# Fitting a helical minibinder to a YdhG-like protein

How can a pair of helices match a surface that mixes aromatic rings, charged side chains and exposed loop backbone? That is the chemical problem at this site on a YdhG-like domain-containing protein from Haloferacales. All structures and binding outcomes here are a model's predictions, not measurements.

Target sequence: MTNSAYYDEELAGELRSAVAGVVTEWPGVAETETFGCPSFTADGTLFAVVATQGLALTQLPDDEKKAFAEAYPTESFAPGERRVDSWVVVPRDAAPDDVDGLVSFLRASYESARGE

Starting minibinder, 67 residues: SSEELMQRVLRELEAFFLARIEEMEEEDVSEEDVADYLEEAFVTYLEVLALFNALRRALRRAARRRQ

This is the structural model for those sequences.
Amino acid sequence: MTNSAYYDEELAGELRSAVAGVVTEWPGVAETETFGCPSFTADGTLFAVVATQGLALTQLPDDEKKAFAEAYPTESFAPGERRVDSWVVVPRDAAPDDVDGLVSFLRASYESARGE
Amino acid sequence: SSEELMQRVLRELEAFFLARIEEMEEEDVSEEDVADYLEEAFVTYLEVLALFNALRRALRRAARRRQ
Repeated sequence: MTNSAYYDEELAGELRSAVAGVVTEWPGVAETETFGCPSFTADGTLFAVVATQGLALTQLPDDEKKAFAEAYPTESFAPGERRVDSWVVVPRDAAPDDVDGLVSFLRASYESARGE
Repeated sequence: SSEELMQRVLRELEAFFLARIEEMEEEDVSEEDVADYLEEAFVTYLEVLALFNALRRALRRAARRRQ
């Protein structure tokens, strides 16, 4: 029931559940949808989106984006044929089965969204 | 507040694009044209989000200095 042009629950649902399991314990986090993709807000400010392509971290400071790309194979977000260079995505195939390797980056995006 | 305004603008922008897509589908606009519009809408939304992120940081810096 949550499938959309950019999010297929059968393909990305395990990633969504792993991310939600980590971040929903953090103060101020709510899960919502952004263009049909599961997404997470900190006090209303979007900091992460799960799409079929993978996990996008939307608030990473520039130095954290560099560290993220050194730790994971990353790519630009590409909802179709266009690419959005301002977002960095860990492809679903490259994300770990559990999300523990991504916790520090999820936290960095979250803290930036809260202005910390 | 500026934060509430930015969050509202993003919600209204998404709602506007999604409502337009529903209209296109009701008018039997081709699946290819709907997909092209959706992609442009989503990219536009993400560019506005990036702009608001930069603005948010600038406003926080200015507020701290003014005290």

Each variant is made from the best design so far, called the reference, and compared with it. Changes always refer to the binder.

## 1. L46I and L49R

Problem: What happens when two leucines on helix 2 become isoleucine and arginine?

Solution: The variant ranks far better and becomes the reference. Ile46 keeps leucine's contacts with target Phe77, Val84 and Trp87. Position 49 leaves Trp87 and hydrogen-bonds to the target's Gln59 and Leu46 backbone. These bonds may help, but neither change is tested alone.

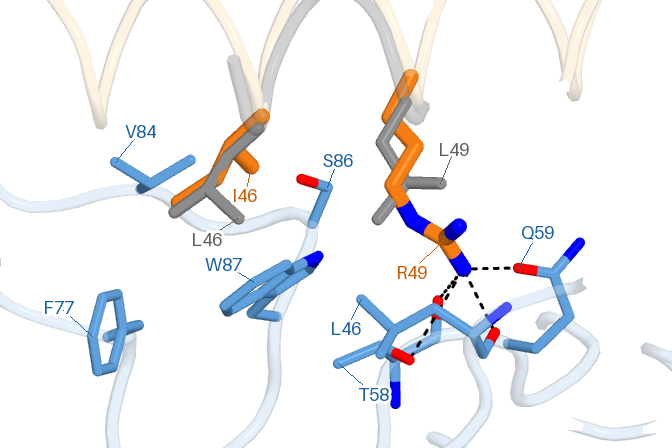
L46I and L49R near target Leu46, Gln59, Phe77 and Trp87, with old side chains gray, new ones orange and target residues blue. Here and below, any dashes link polar atoms that lie close in one sampled model; the text counts only contacts that most of the models share.

## 2. F42N

Problem: How does asparagine fare in place of phenylalanine on helix 2?

Solution: It scores far below the reference. Phe42 nestles among target Tyr6, Phe35, Phe77, Pro79 and Trp87, a hollow that a small polar amide probably cannot fill. The variant has no reliably predicted placement, so its contacts are unknown.

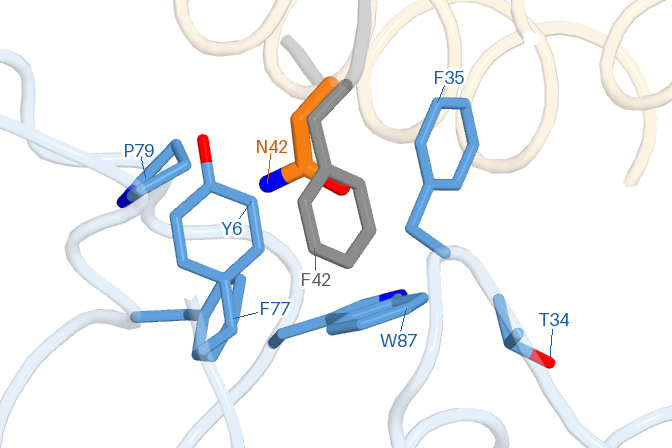
F42N laid onto the reference pose, among target Tyr6, Phe35, Phe77 and Trp87.

## 3. L38R

Problem: What follows when Leu38 on helix 2 becomes arginine?

Solution: The change is predicted to be advantageous and is carried forward. Leucine touches target Tyr6 and Phe35, whereas arginine lies against Ala5 and Tyr6. A long chain with a water-friendly tip may suit this loop, though the contacts do not clearly explain the gain, since binder Arg49 loses hydrogen bonds.

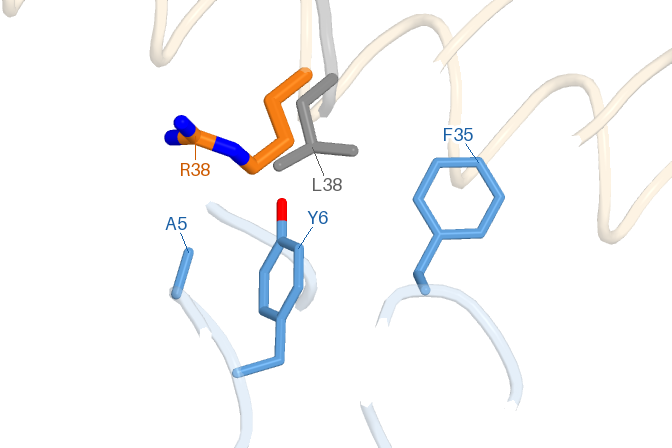
L38R beside target Ala5, Tyr6 and Phe35.

## 4. V43M and I46K

Problem: What do methionine at 43 and lysine at 46 do to helix 2?

Solution: Together they rank far worse. In the reference, Val43 meets target Arg82, and Ile46 meets target Phe77, Val84 and Trp87. The variant cannot be placed with confidence. Burying lysine's charge is a plausible cause, but methionine may contribute.

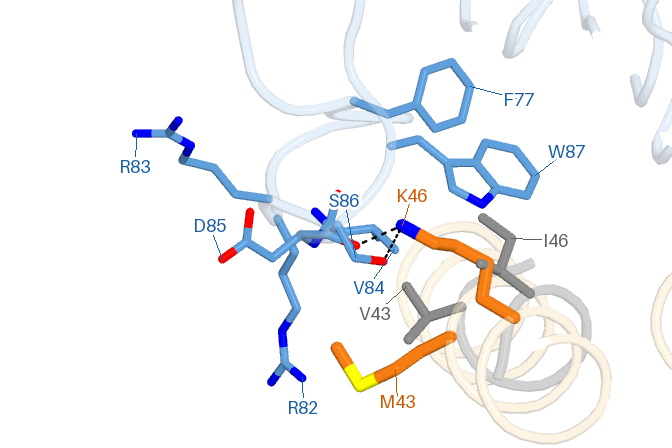
V43M and I46K near target Phe77, Arg82, Val84 and Trp87.

## 5. N53I

Problem: Does it matter if Asn53 on helix 2 becomes isoleucine?

Solution: The change is predicted to be tolerated, ranking about level, and the reference stays. A hydrogen bond to target Gln59 gives way to a glancing contact. That bond may be worth little, or gains elsewhere may offset it.

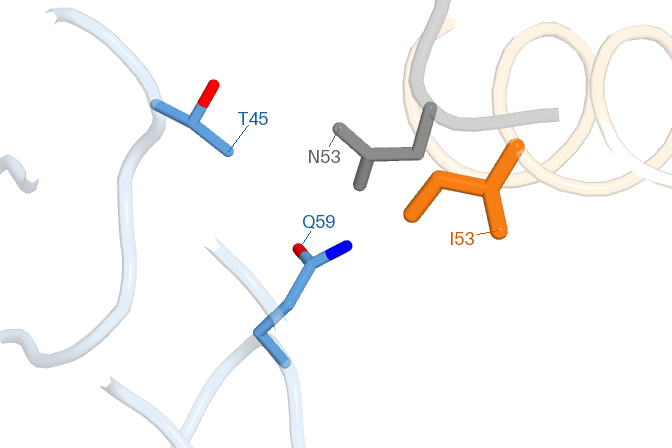
N53I near target Thr45 and Gln59.

## 6. L18A

Problem: What comes of shortening Leu18 on helix 1 to alanine?

Solution: The variant is inferior by the score. Leucine rests against target Phe35, while alanine makes no lasting contact, probably leaving that hydrophobic ring less covered.

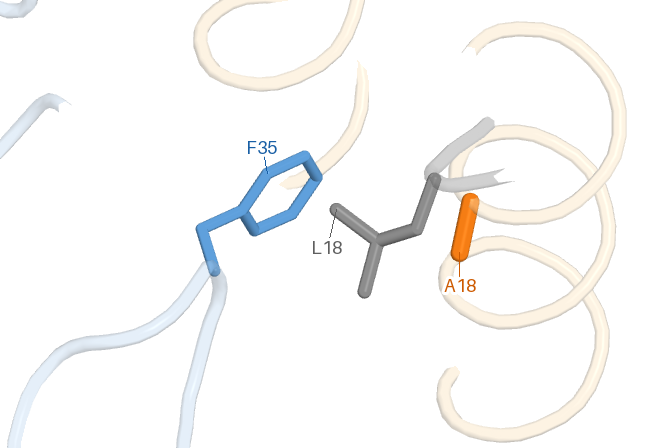
L18A beside target Phe35.

## 7. R38Y

Problem: How does tyrosine compare with arginine at binder position 38?

Solution: It ranks worse. Tyrosine keeps target Tyr6 and trades Ala5 for Phe35, adding a hydrogen bond to its backbone. However, binder Ala41 loses target Phe35 and binder Phe42 loses target Thr34, so the ring may disturb its neighbours.

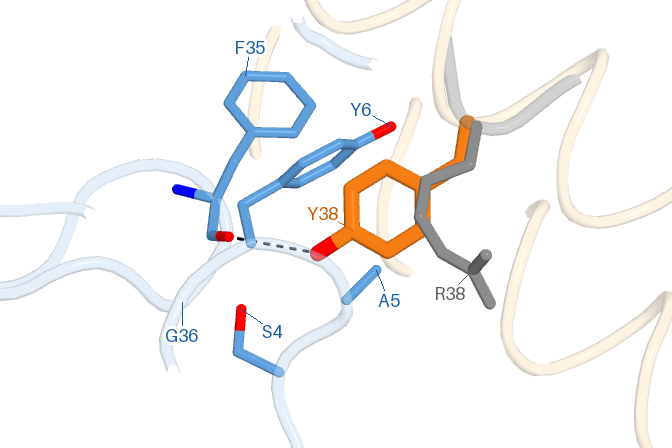
R38Y among target Ala5, Tyr6 and Phe35.

## 8. E14R

Problem: What if the charge of Glu14 on helix 1 is reversed with arginine?

Solution: This is expected to hurt. Glutamate lies against target Phe35 and hydrogen-bonds to its backbone, while arginine only grazes Glu33 and Phe35. Losing that bond is a likely cost.

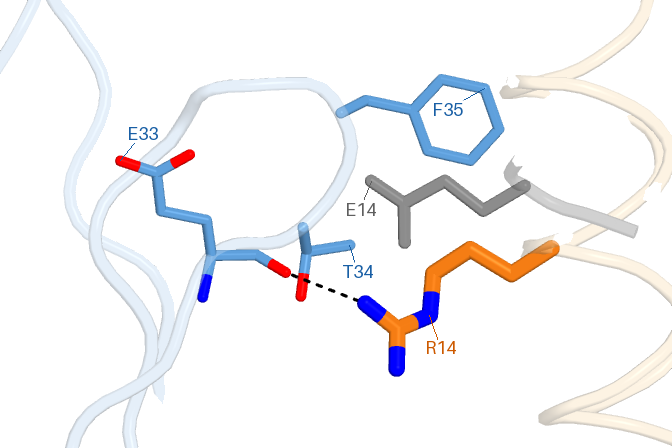
E14R near target Glu33, Thr34 and Phe35.

## 9. E3R

Problem: And what does the same reversal do at Glu3, near the start of helix 1?

Solution: The variant is superior by the score and becomes the reference. Glutamate merely brushes target Asp43. Arginine hydrogen-bonds to target Thr45 and the backbones of Ala42, Asp43, Ala113 and Glu116. Backbone carbonyls accept hydrogen bonds, so arginine's donor-rich tip probably suits them better than a carboxylate does.

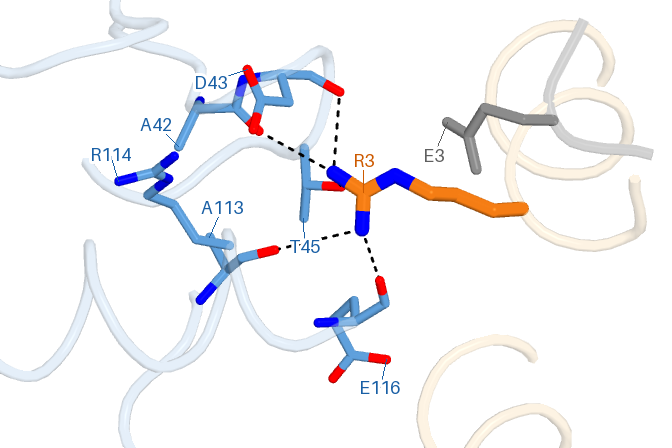
E3R among target Ala42, Asp43, Thr45, Ala113 and Glu116.

## 10. Y45R

Problem: What does arginine do in place of Tyr45 on helix 2?

Solution: It scores below the reference. Both side chains touch target Thr34 and Phe35, but a ring may fit there better. Binder Arg49 and Asn53 also lose hydrogen bonds, to the target's Thr58 backbone and Gln59 respectively.

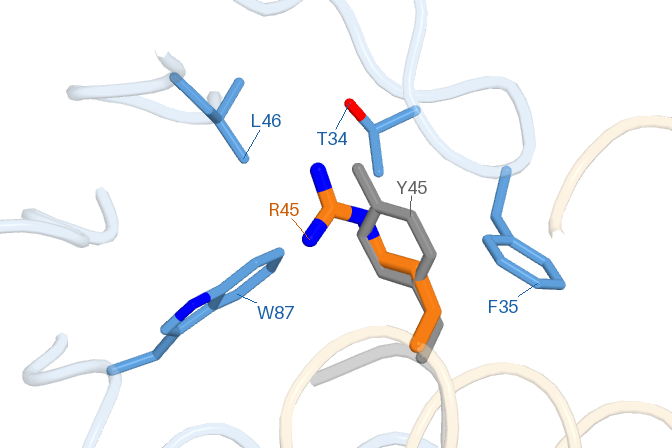
Y45R near target Thr34, Phe35 and Trp87.

## 11. E39M

Problem: What happens when Glu39 on helix 2 becomes uncharged methionine?

Solution: The two rank about the same, and glutamate stays. Methionine gives up hydrogen bonds to the backbone of target Glu81 and Arg82 but lies along the loop from Pro79 to Arg82. Surface contact may make up the difference.

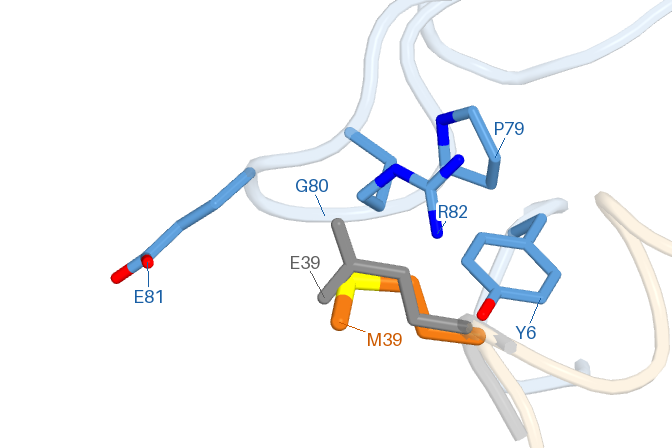
E39M along target Pro79, Gly80, Glu81 and Arg82.

## 12. V43D

Problem: How does aspartate fare in place of Val43 on helix 2?

Solution: It is predicted to be severely damaging. Valine touches target Arg82 and Val84; aspartate instead forms a salt bridge with Arg82. That pairing probably fails to repay the lost nonpolar contact and the water stripped from the charge. Binder Glu39 also loses part of its hold on this loop.

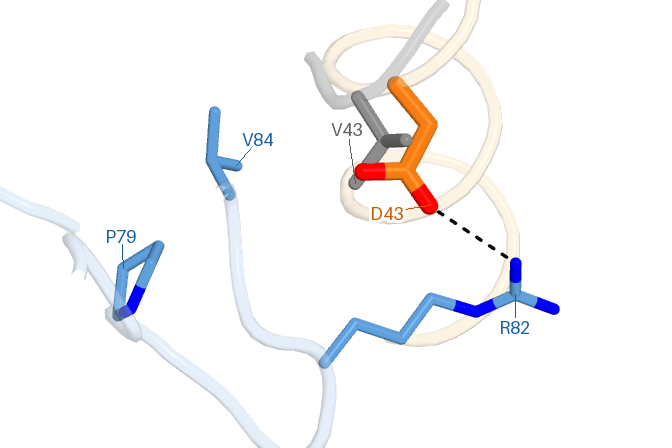
V43D beside target Pro79, Arg82 and Val84.

## 13. V43W

Problem: What about a large nonpolar residue, tryptophan, at the same position?

Solution: It too ranks far worse. Tryptophan keeps target Arg82 and Val84 and adds Arg83, but binder Glu39 no longer sits snugly against target Pro79 and Arg82. With the aspartate result, this suggests the position needs to be both small and nonpolar.

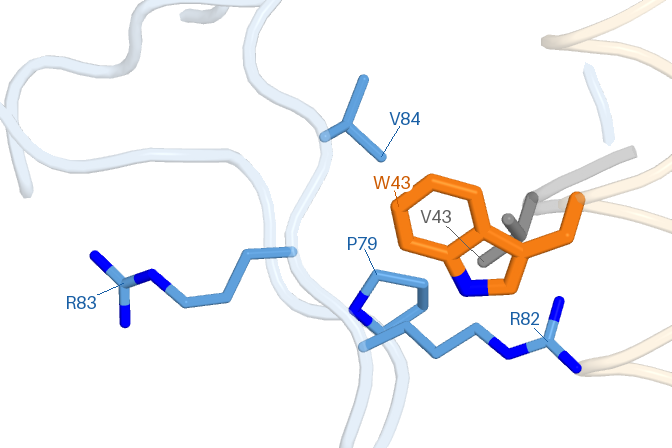
V43W beside target Arg82, Arg83 and Val84.

## 14. R3M and I46V

Problem: What follows from methionine at binder position 3 together with valine at 46?

Solution: The pair is expected to hurt. Methionine loses arginine's hydrogen bonds and only skims target Thr45. The shorter valine keeps target Val84 and Trp87 but loses Phe77. Either loss could be responsible.

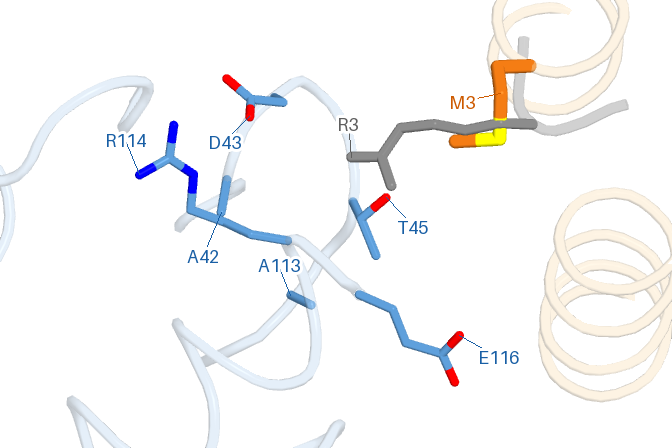
R3M near target Asp43, Thr45 and Glu116.

## 15. R3H and L18W

Problem: How does helix 1 fare with histidine at 3 and tryptophan at 18?

Solution: The variant scores below the reference. Histidine bonds to target Thr45 but lacks arginine's backbone bonds. Tryptophan keeps leucine's contact with target Phe35 and adds Gly36. The lost bonds may explain the drop, though tryptophan's effect cannot be separated.

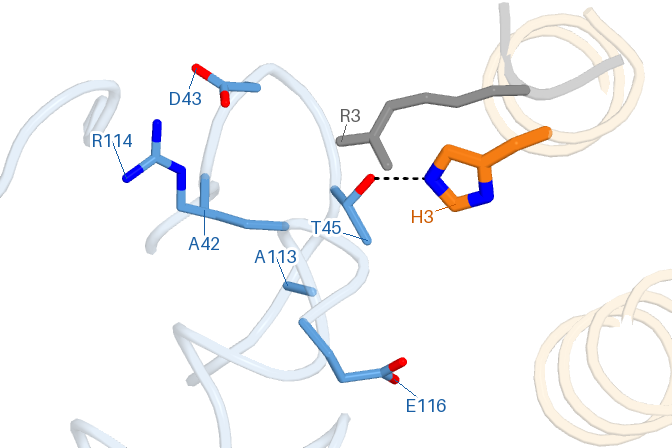
R3H near target Ala42, Asp43 and Thr45.

## 16. E14K and R56L

Problem: What do lysine at 14 on helix 1 and leucine at 56 on helix 2 bring?

Solution: The combination ranks worse. Lysine keeps target Thr34 but leaves Phe35, bonding to the Glu33 backbone instead. Leucine loses arginine's salt bridge with target Glu116 and finds no stable partner. Both changes may contribute.

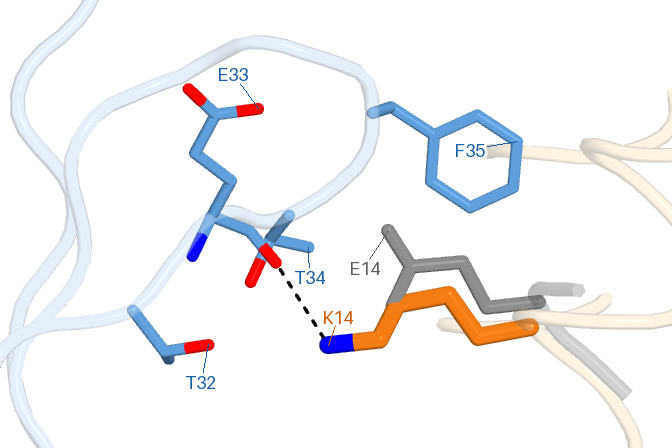
E14K near target Glu33, Thr34 and Phe35.

## 17. E14H

Problem: How does histidine compare with glutamate at binder position 14?

Solution: It scores about level, leaving the reference unchanged. Like glutamate, it touches target Thr34 and Phe35 and bonds to the Phe35 backbone. Arginine and lysine both lack that bond, which suggests it matters more than negative charge does.

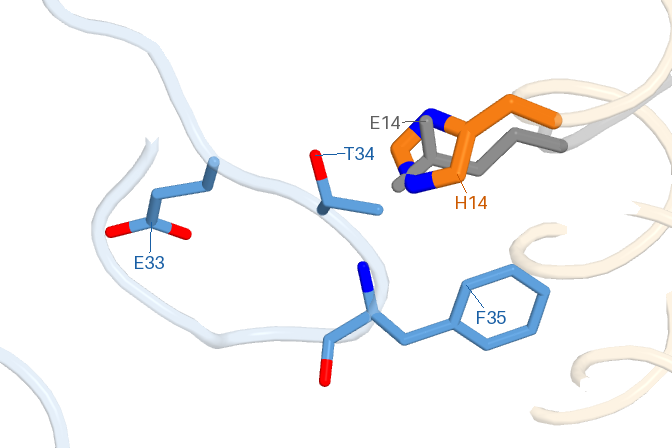
E14H near target Glu33, Thr34 and Phe35.

## 18. R38L and E40F

Problem: What if helix 2 takes leucine again at 38, along with phenylalanine at 40?

Solution: The variant is far inferior by the score. In the reference, Arg38 touches target Ala5 and Tyr6, and Glu40 forms a salt bridge with target Arg82. No dependable arrangement emerges for the variant. Earlier designs dock with Leu38, which casts suspicion on E40F without isolating it.

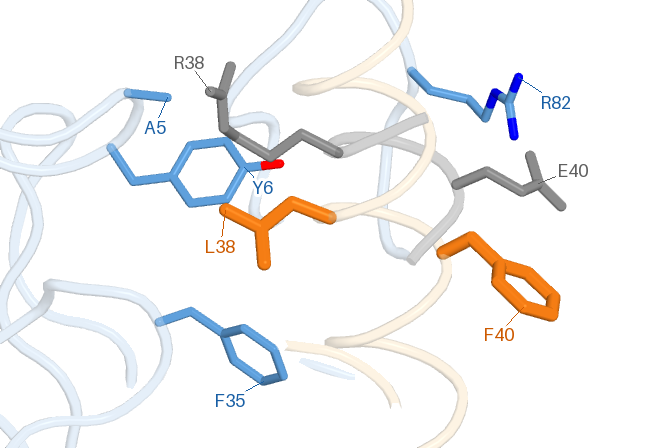
R38L and E40F near target Ala5, Tyr6 and Arg82.

## What this target wants

The best design is variant 9, which carries E3R, L38R, L46I and L49R. It ranks far better than the start, and its interface is confidently predicted.

Final sequence: SSRELMQRVLRELEAFFLARIEEMEEEDVSEEDVADYREEAFVTYIEVRALFNALRRALRRAARRRQ

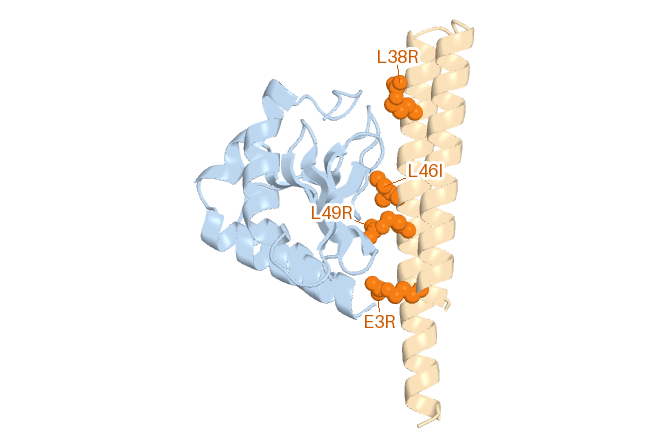
The final complex, with the target pale blue, the binder pale orange and side chains that differ from the start as orange spheres.

The predictions favor a nonpolar centre: an aromatic ring at binder position 42 among the target's rings, a compact valine at 43, and isoleucine at 46 against target Phe77, Val84 and Trp87. Binder Leu18 and Tyr45 help cover target Phe35.

Around this centre they favor polar groups that reach a partner. Binder Arg3 donates hydrogen bonds to target backbone, and glutamate or histidine at 14 bonds to the backbone of target Phe35. Arginine is preferred at 38, and Arg49, introduced together with Ile46, reaches target Gln59. Binder positions 39 and 53 tolerate the nonpolar replacements tried.

They disfavor a small polar residue at 42, negative charge or bulk at 43, alanine at 18, and arginine at 14 or 45. Lysine at 46 and removal of the salt bridges at 40 and 56 are also suspect, though each appears only alongside another change.